# Side-chain substitutions in a minibinder against a DUF86 protein

The site on this DUF86 domain-containing protein, from the Patescibacteria group, posed a problem of mixed chemistry. Hydrophobic side chains lay among many aspartates and glutamates, spread over helices and loops. A binder had to cover the nonpolar surface while accommodating carboxylates that are costly to take out of water.

Target sequence: MNRDDAYLAYMRDAIRKIEQFTAGTDVNSFARDEKTQSAVMLQLMLIGEMAKKLFETTKASFKLPWKEIAGFRDRVIHDYYDMDLDIIWDTVREDIPALKEVLGQANA

Starting binder, 77 residues: SKVKISFFIRIILQDLLKAVEKGGTQESDIKALAEEFKDQIIKAAGEPPLDKIAEDYFEKNKDKIIAALRRALAASQ

Co-folded model of the target and the binder:
Amino acid sequence: MNRDDAYLAYMRDAIRKIEQFTAGTDVNSFARDEKTQSAVMLQLMLIGEMAKKLFETTKASFKLPWKEIAGFRDRVIHDYYDMDLDIIWDTVREDIPALKEVLGQANA
Amino acid sequence: SKVKISFFIRIILQDLLKAVEKGGTQESDIKALAEEFKDQIIKAAGEPPLDKIAEDYFEKNKDKIIAALRRALAASQ
């Protein structure tokens, strides 16, 4: 059983969902859409949870800041009702594409 | 890397915004808080070139950071 391959697949699926959920939106429409906000935050939490669970050997295969990704998940969980939406939006627009590129390159 | 800088900056900023929302901050403090935030992320980035990347991130996003601090201040009231 390739446990970490499953976790990587979950991370890629969460990234795809975030892109789908925010397609064609801007920060203003995102700020008014609590359903999408909740869905995006859930996917960000899942990405960080998978980052925490990966073995070190798997993490070594990808040039990602695994500790900081997991730390961000901790903030989303602990500050859920107090998360700044511009921080979430900037993560979606700036960091998610970078994660996709790195995780997609390792996917044969 | 730029992604590492982004993520830890977002963590530090979220903690700062939460602190401002709890109260005790005035509008006159916002500029000083932004400068303290800048110094904190540069120090946290550590060795060159990460410290310069963090400084550049702050300068590029300064207006957004100030706006976020002002939103947190408004929410504290």
């Amino acid at each position: 059983m390739n446990r970490d391959d499953a976790y990587l697949a979950y991370m890629r699926d969460a990234i795809r969902k975030i892109e789908q959920f925010t397609a064609g939106t801007d920060v203003n429409s995102f700020a008014r859409d609590e359903k999408t906000q909740s869905a995006v935050m859930l996917q960000l939490m899942l990405i960080g949870e998978m980052a925490k669970k990966l073995f070190e050997t798997t993490k070594a295969s990808f040039k990602l800041p695994w500790k900081e990704i997991a730390g961000f998940r901790d903030r989303v969980i602990h500050d859920y009702y107090d998360m700044d939406l511009d921080i979430i939006w900037d993560t979606v627009r700036e960091d998610i594409p970078a994660l996709k590129e790195v995780l997609g390159q390792a996917n044969a | 890397s730029k992604v590492k800088i982004s993520f830890f900056i977002r963590i530090i900023l979220q903690d700062l915004l939460k602190a401002v929302e709890k109260g005790g901050t005035q509008e006159s403090d916002i500029k000083a808080l932004a400068e303290e935030f800048k110094d904190q992320i540069i120090k946290a980035a550590g060795e060159p070139p990460l410290d310069k990347i963090a400084e550049d991130y702050f300068e590029k996003n300064k207006d957004k950071i100030i706006a976020a601090l002002r939103r947190a201040l408004a929410a504290s009231q």

The binder's first helix formed most of the starting interface, running from target Pro65, past Phe72, to the target loop at Asp82, Met83 and Asp84. Its third helix reached target Asp84, Asp86 and Asp90. Each variant was made from the running best, initially the starting design, and compared with it. All structures and binding effects here, however plausible, were computed rather than measured.

## 1. Arg71 to Phe

The Arg71 to Phe variant's predicted affinity for the target decreased sharply. On the binder's third helix, Arg71 had formed salt bridges with target Asp84 and Asp86 and rested against the latter. Phenylalanine cannot pair with a carboxylate, so the lost charge was a likely cause, although the variant gave no reliable bound structure to inspect. Arg71 was kept.

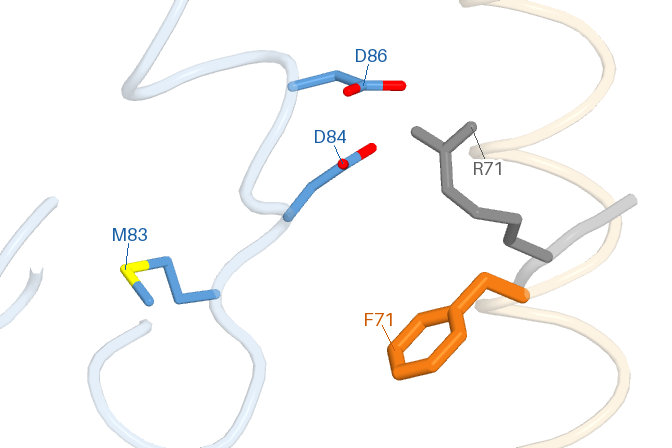
Binder Arg71 to Phe, with the old side chain in gray, the new one in orange, and target Met83, Asp84 and Asp86 in blue. In every panel, a dashed line is a polar contact in that particular model; the text counts only contacts that most of the models share.

## 2. Arg10 to Val

Arg10 to Val was computed against the running best, and the outcome was strongly negative for binding. From the first helix, Arg10 had lain against target Phe72, Ile87, Asp90 and Thr91, hydrogen-bonded to Thr91, and formed salt bridges with Glu94 and Asp95. The variant could not be placed on the target with confidence. A short, neutral valine presumably replaced neither arginine's reach nor its charge.

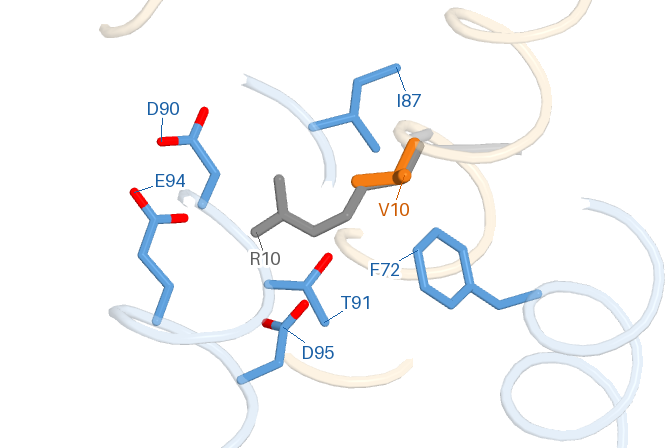
Binder Arg10 to Val, laid onto the earlier design's pose, with target Phe72, Ile87, Asp90, Thr91, Glu94 and Asp95.

## 3. Arg10 to Tyr

The Arg10 to Tyr variant showed greatly reduced predicted binding to the target. Its position in the complex was also uncertain. Tyrosine offered bulk and a hydroxyl, but no charge to match target Glu94 and Asp95. Together with the valine result, this suggested that filling space was not enough here, and the binder retained Arg10.

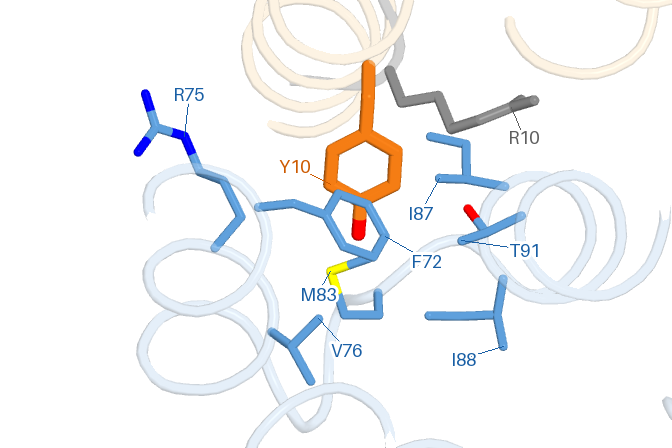
Binder Arg10 to Tyr, laid onto the earlier design's pose, among target residues including Phe72, Arg75, Met83, Ile87 and Thr91.

## 4. Lys18 to Phe

The Lys18 to Phe variant's modelled affinity for the target decreased. Lys18, farther along the first helix, had leaned on target Asp79 and formed a salt bridge with it. No dependable binding arrangement emerged with phenylalanine. A nonpolar ring was probably a poor partner for that carboxylate, and the lysine stayed.

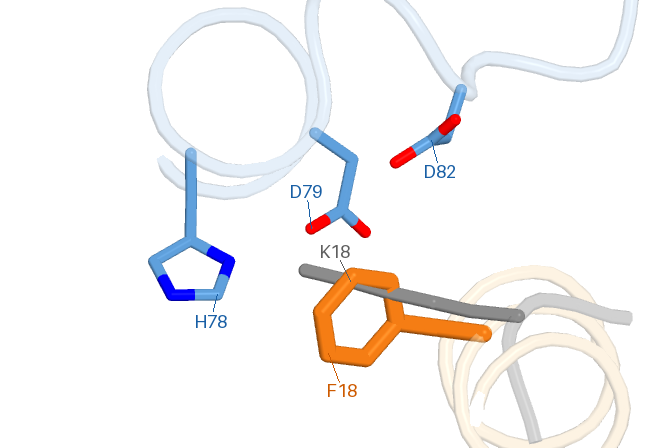
Binder Lys18 to Phe, with target His78, Asp79 and Asp82.

## 5. Phe7 to Lys

Computed against the running best, Phe7 to Lys was heavily negative for binding. Phe7, on the first helix, had nestled among target Ile69, Phe72 and Leu99, also touching Glu68, Thr91 and Asp95. The lysine variant's placement was too uncertain to assign contacts. Despite the nearby acids, this position appeared to need a hydrophobic group, and the starting design remained the running best.

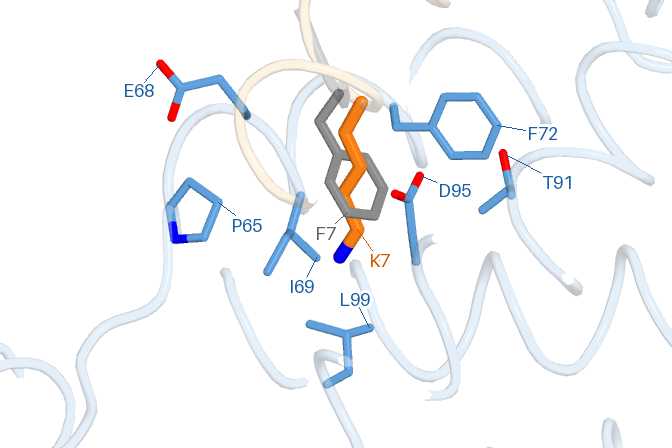
Binder Phe7 to Lys, laid onto the earlier design's pose, among target residues including Glu68, Ile69, Phe72, Asp95 and Leu99.

## 6. Glu21 to Lys

The Glu21 to Lys variant showed greatly improved predicted binding to the target. Glu21, toward the end of the first helix, had held a negative charge close to target Asp82. Lysine instead donated a hydrogen bond to the backbone of that residue. The gain plausibly combined this bond with relief from repulsion beside an acidic loop. Lys21 was carried forward in the new running best.

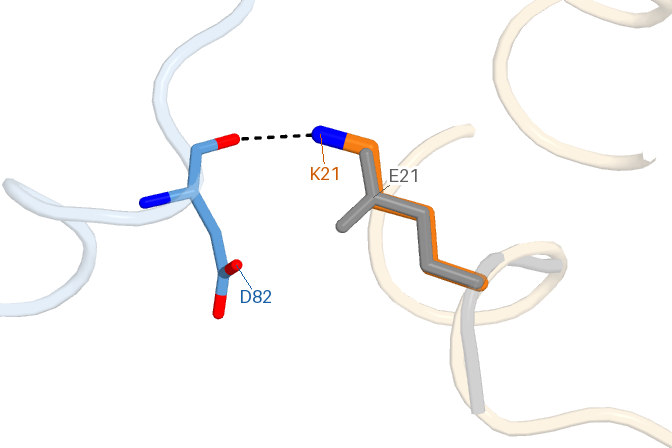
Binder Glu21 to Lys, with target Asp82.

## 7. Ile11 to Leu

The Ile11 to Leu variant's predicted affinity for the target decreased. In the middle of the first helix, Ile11 had fitted against target Glu68, Gly71, Phe72 and Arg75. Leucine lost the contact with Glu68 and kept the rest. Because these side chains are isomers of similar hydrophobicity, the result pointed to shape, with isoleucine's branch near the backbone perhaps fitting more closely. Ile11 was retained.

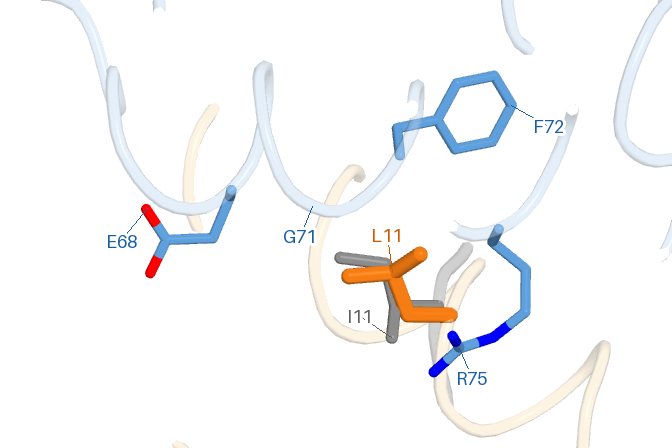
Binder Ile11 to Leu, with target Glu68, Gly71, Phe72 and Arg75.

## 8. Tyr57 to Phe

Tyr57 to Phe was computed against the running best, and the outcome was essentially flat for binding. Tyr57, on the third helix, had only grazed target Glu94, and phenylalanine made no consistent contact with the target. The hydroxyl therefore seemed to contribute little at this edge of the interface. The substitution was not carried forward.

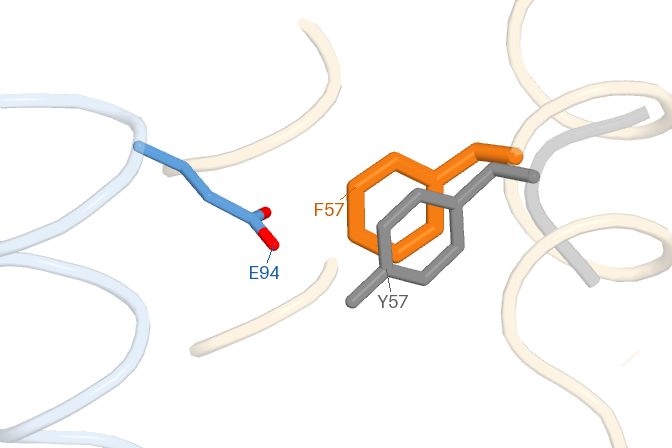
Binder Tyr57 to Phe, with target Glu94.

## 9. Asp15 to Ala

The Asp15 to Ala variant showed roughly unchanged predicted binding to the target. Asp15, on the first helix, had formed a salt bridge with target Arg75 while sitting near the negative charge of target Asp79. Alanine merely brushed Arg75, and binder Gln14 gained packing against Asp79. Removing an attraction and a repulsion together may have left little net effect. The running best kept Asp15.

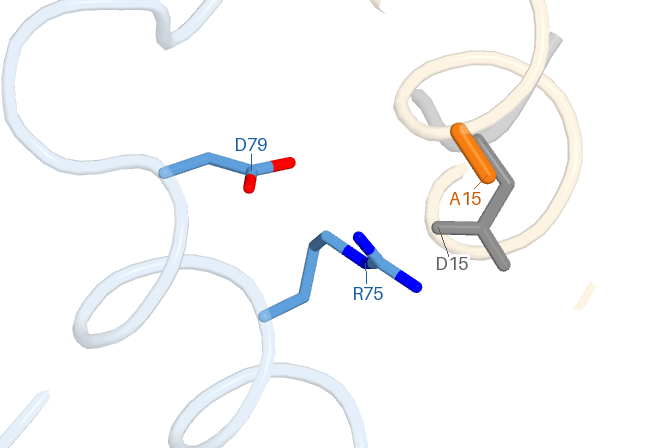
Binder Asp15 to Ala, with target Arg75 and Asp79.

## 10. Lys18 to Asn

The Lys18 to Asn variant's computed affinity for the target decreased. A hydrogen bond to target Asp79 replaced lysine's salt bridge and packing there. Elsewhere, binder Gln14 lost its hydrogen bond to Asp79 and met target Ile87, binder Asp15 settled against target Arg75, and binder Phe7 lost touch with target Leu99. As with phenylalanine, a neutral residue seemed unable to stand in for the positive charge, and Lys18 stayed.

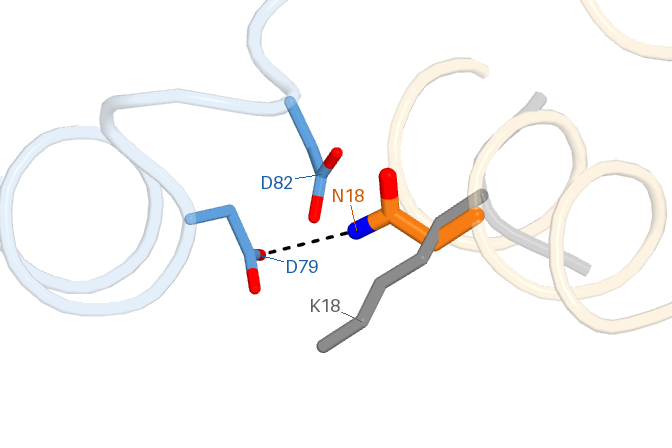
Binder Lys18 to Asn, with target Asp79 and Asp82.

## 11. Phe7 to Val

Against the running best, the computed outcome of Phe7 to Val was negative for binding. Valine still touched target Glu68 but no longer reached Ile69, Phe72, Thr91, Asp95 or Leu99. Binder Arg10 also lost its packing against target Phe72, while gaining a salt bridge with target Asp90. Valine was probably too small to cover the hydrophobic patch, and it was not adopted.

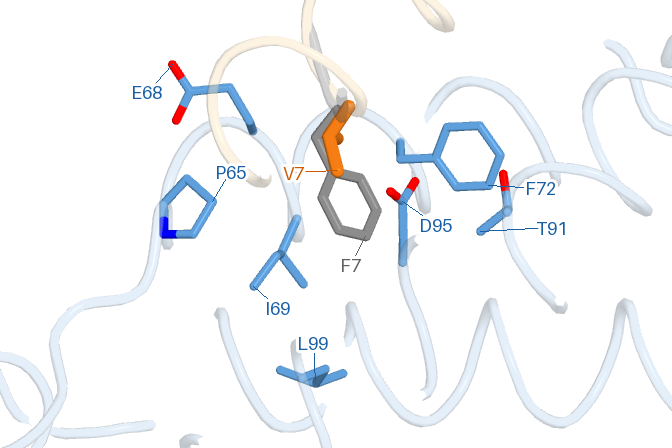
Binder Phe7 to Val, among target residues including Glu68, Ile69, Phe72 and Leu99.

## 12. Phe7 to Trp

The Phe7 to Trp variant showed improved predicted binding to the target. Tryptophan preserved the contacts with target Glu68, Ile69, Phe72, Thr91 and Asp95, gave up Leu99, and reached Pro65. Read alongside lysine and valine, this suggested that the patch rewarded a broad aromatic surface, which the indole supplied more fully than a phenyl ring. Trp7 joined Lys21 in the running best.

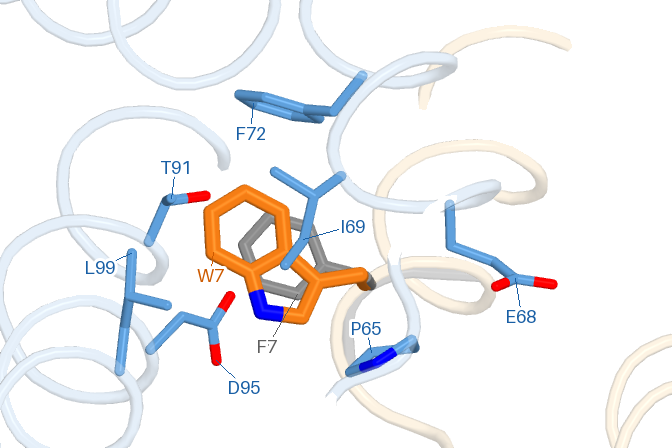
Binder Phe7 to Trp, among target residues including Pro65, Ile69, Phe72 and Leu99.

## 13. Gln14 to Phe

The Gln14 to Phe variant's predicted affinity for the target decreased. From the first helix, Gln14 had rested against target Arg75 and Met83 and hydrogen-bonded to the backbone of Asp82 and Asp84. Phenylalanine kept the packing and extended it to target Asp79, and binder Asp15 no longer sat close to that acid. The backbone hydrogen bonds were gone, however, which probably outweighed those changes. Gln14 was kept.

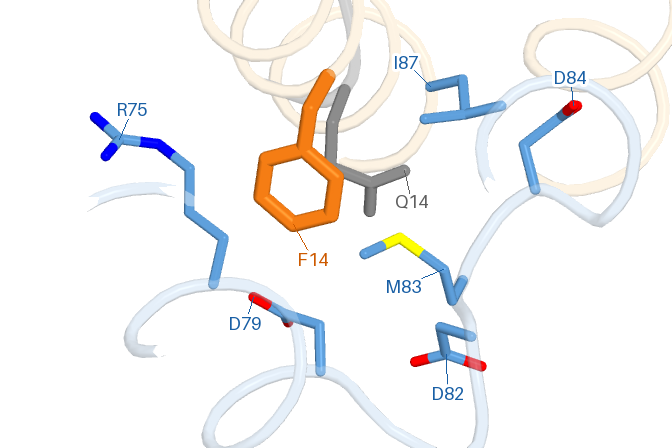
Binder Gln14 to Phe, with target Arg75, Asp79, Asp82, Met83, Asp84 and Ile87.

## 14. Lys64 to Asp

Lys64 to Asp was computed against the running best, and the outcome was negative for binding. Lys64, on the third helix, had formed a salt bridge with target Asp90. Aspartate found no lasting partner, and binder Gln14 lost its packing against target Arg75. Reversing the charge opposite an acidic surface was the likely cost, and the lysine remained.

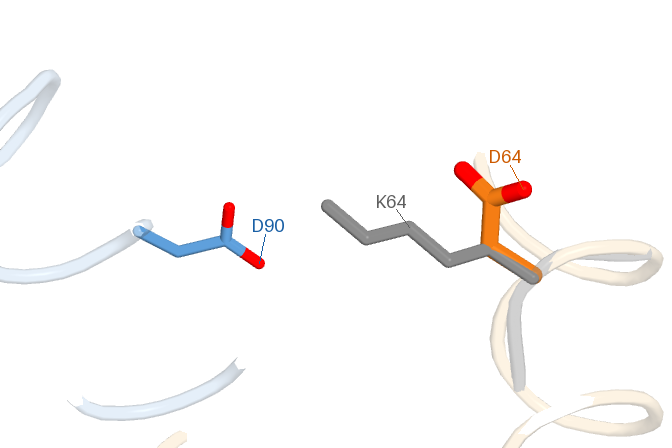
Binder Lys64 to Asp, with target Asp90.

## 15. Ile11 to Leu, with Trp7 present

The Ile11 to Leu variant showed reduced predicted binding to the target in this background too. This time leucine matched isoleucine's contacts with target Glu68, Gly71, Phe72 and Arg75, but binder Trp7, one turn away, lost its contact with Glu68. Both leucine variants thus gave up some packing against that glutamate, directly or through a neighbour, which may explain the preference for isoleucine. Ile11 again stayed.

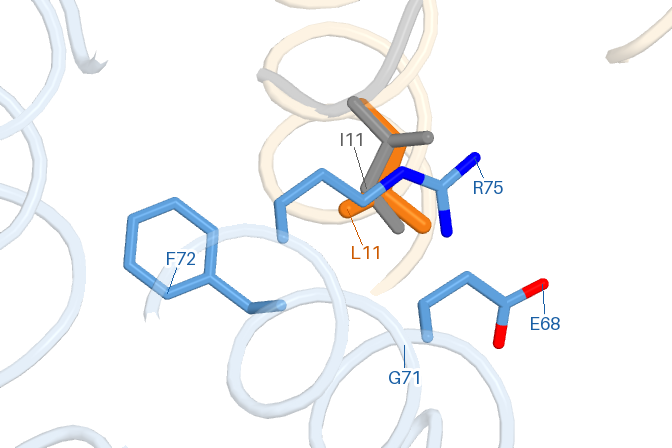
Binder Ile11 to Leu, with target Glu68, Gly71, Phe72 and Arg75.

## 16. Gln14 to Tyr

The Gln14 to Tyr variant's modelled affinity for the target decreased steeply. Tyrosine lay against target Arg75, Asp79 and Met83 and hydrogen-bonded to Asp79, but lacked glutamine's bonds to the backbone of Asp82 and Asp84. Binder Trp7 lost contact with target Glu68, and binder Asp15 was no longer close to Asp79. Both aromatic results suggested that the loop needed glutamine's amide, although the contacts did not clearly explain why tyrosine's penalty was larger. Gln14 was retained.

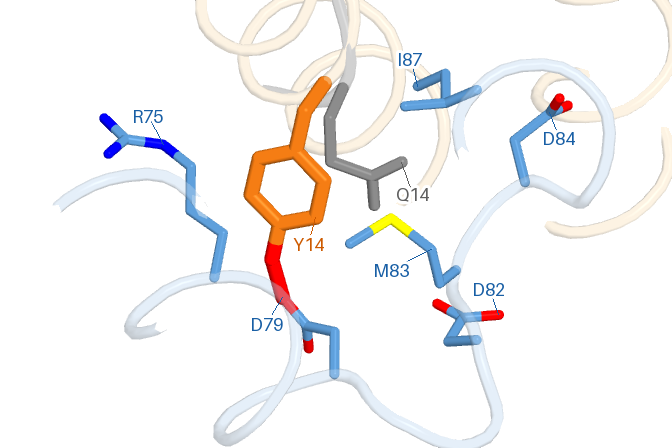
Binder Gln14 to Tyr, with target Arg75, Asp79, Asp82, Met83, Asp84 and Ile87.

## 17. Leu13 to Gln

Computed against the running best, Leu13 to Gln was about flat for binding. At this first-helix position, leucine and glutamine both rested against target Ile87. Glutamine's methylene groups may have been enough for that contact, with the amide tolerated beside them. Leu13 stayed in the running best.

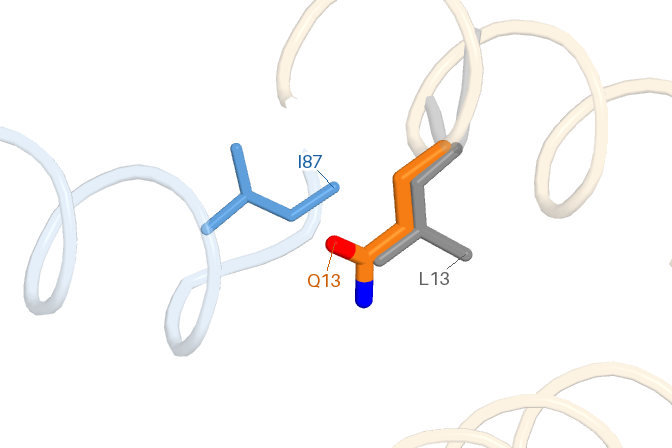
Binder Leu13 to Gln, with target Ile87.

## 18. Lys64 to Arg

The Lys64 to Arg variant showed essentially unchanged predicted binding to the target. Arginine preserved lysine's salt bridge with target Asp90. Given the loss with aspartate, a positive charge appeared to matter more here than the group that carried it. The running best kept Lys64.

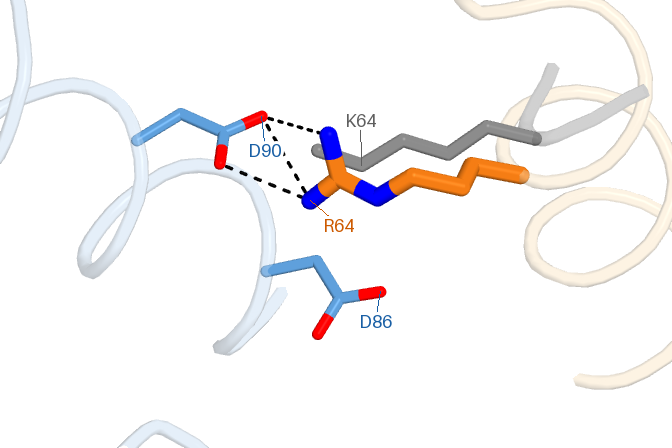
Binder Lys64 to Arg, with target Asp86 and Asp90.

## 19. Lys4 to Met

The Lys4 to Met variant's predicted affinity for the target increased. Near the start of the first helix, Lys4 had made only glancing contact with target Pro65. Methionine settled against both Leu64 and Pro65 of the target. Its flexible, uncharged side chain probably suited this nonpolar stretch of loop better, and Met4 was carried forward.

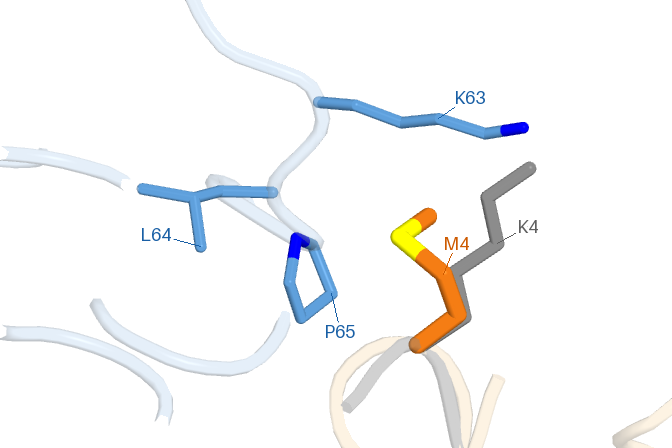
Binder Lys4 to Met, with target Lys63, Leu64 and Pro65.

## The final design

The best design overall combined Glu21 to Lys, Phe7 to Trp and Lys4 to Met. It ranked far above the start in predicted binding, and its interface was modelled with confidence.

Final binder sequence: SKVMISWFIRIILQDLLKAVKKGGTQESDIKALAEEFKDQIIKAAGEPPLDKIAEDYFEKNKDKIIAALRRALAASQ

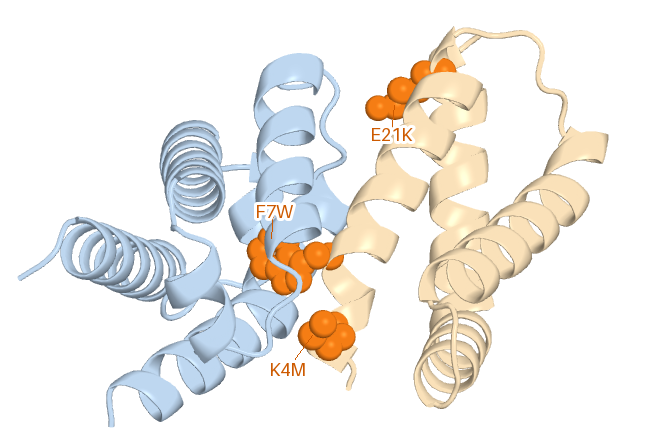
The whole final complex, with the target in pale blue, the binder in pale orange, and the side chains that differ from the start as orange spheres.

## What this target wants from a binder

The predictions favored a first helix that was hydrophobic at one end of its binding face. That meant methionine at position 4 against target Leu64 and Pro65, a large aromatic at 7 over target Ile69 and Phe72, and isoleucine at 11 against target Glu68, Gly71 and Phe72. Tryptophan was the best residue tried at 7.

Across the acidic surface, they favored positive charge. Binder Arg10 paired with target Glu94 and Asp95, binder Lys18 with Asp79, binder Arg71 with Asp84 and Asp86, and lysine or arginine at binder position 64 with Asp90. The backbone of the target's acidic loop was best met by hydrogen bonds from binder Gln14 and Lys21. Binder positions 13, 15 and 57 each tolerated the one substitution tried.

The predictions disfavored acids at binder positions 21 and 64, the neutral replacements tried at 10, 18 and 71, aromatic rings at 14, leucine at 11, and a small or charged side chain at 7. Positive charge was favored where it faced the target's acidic stretches, while the nonpolar surfaces opposite positions 4 and 7 were better served by hydrophobic side chains.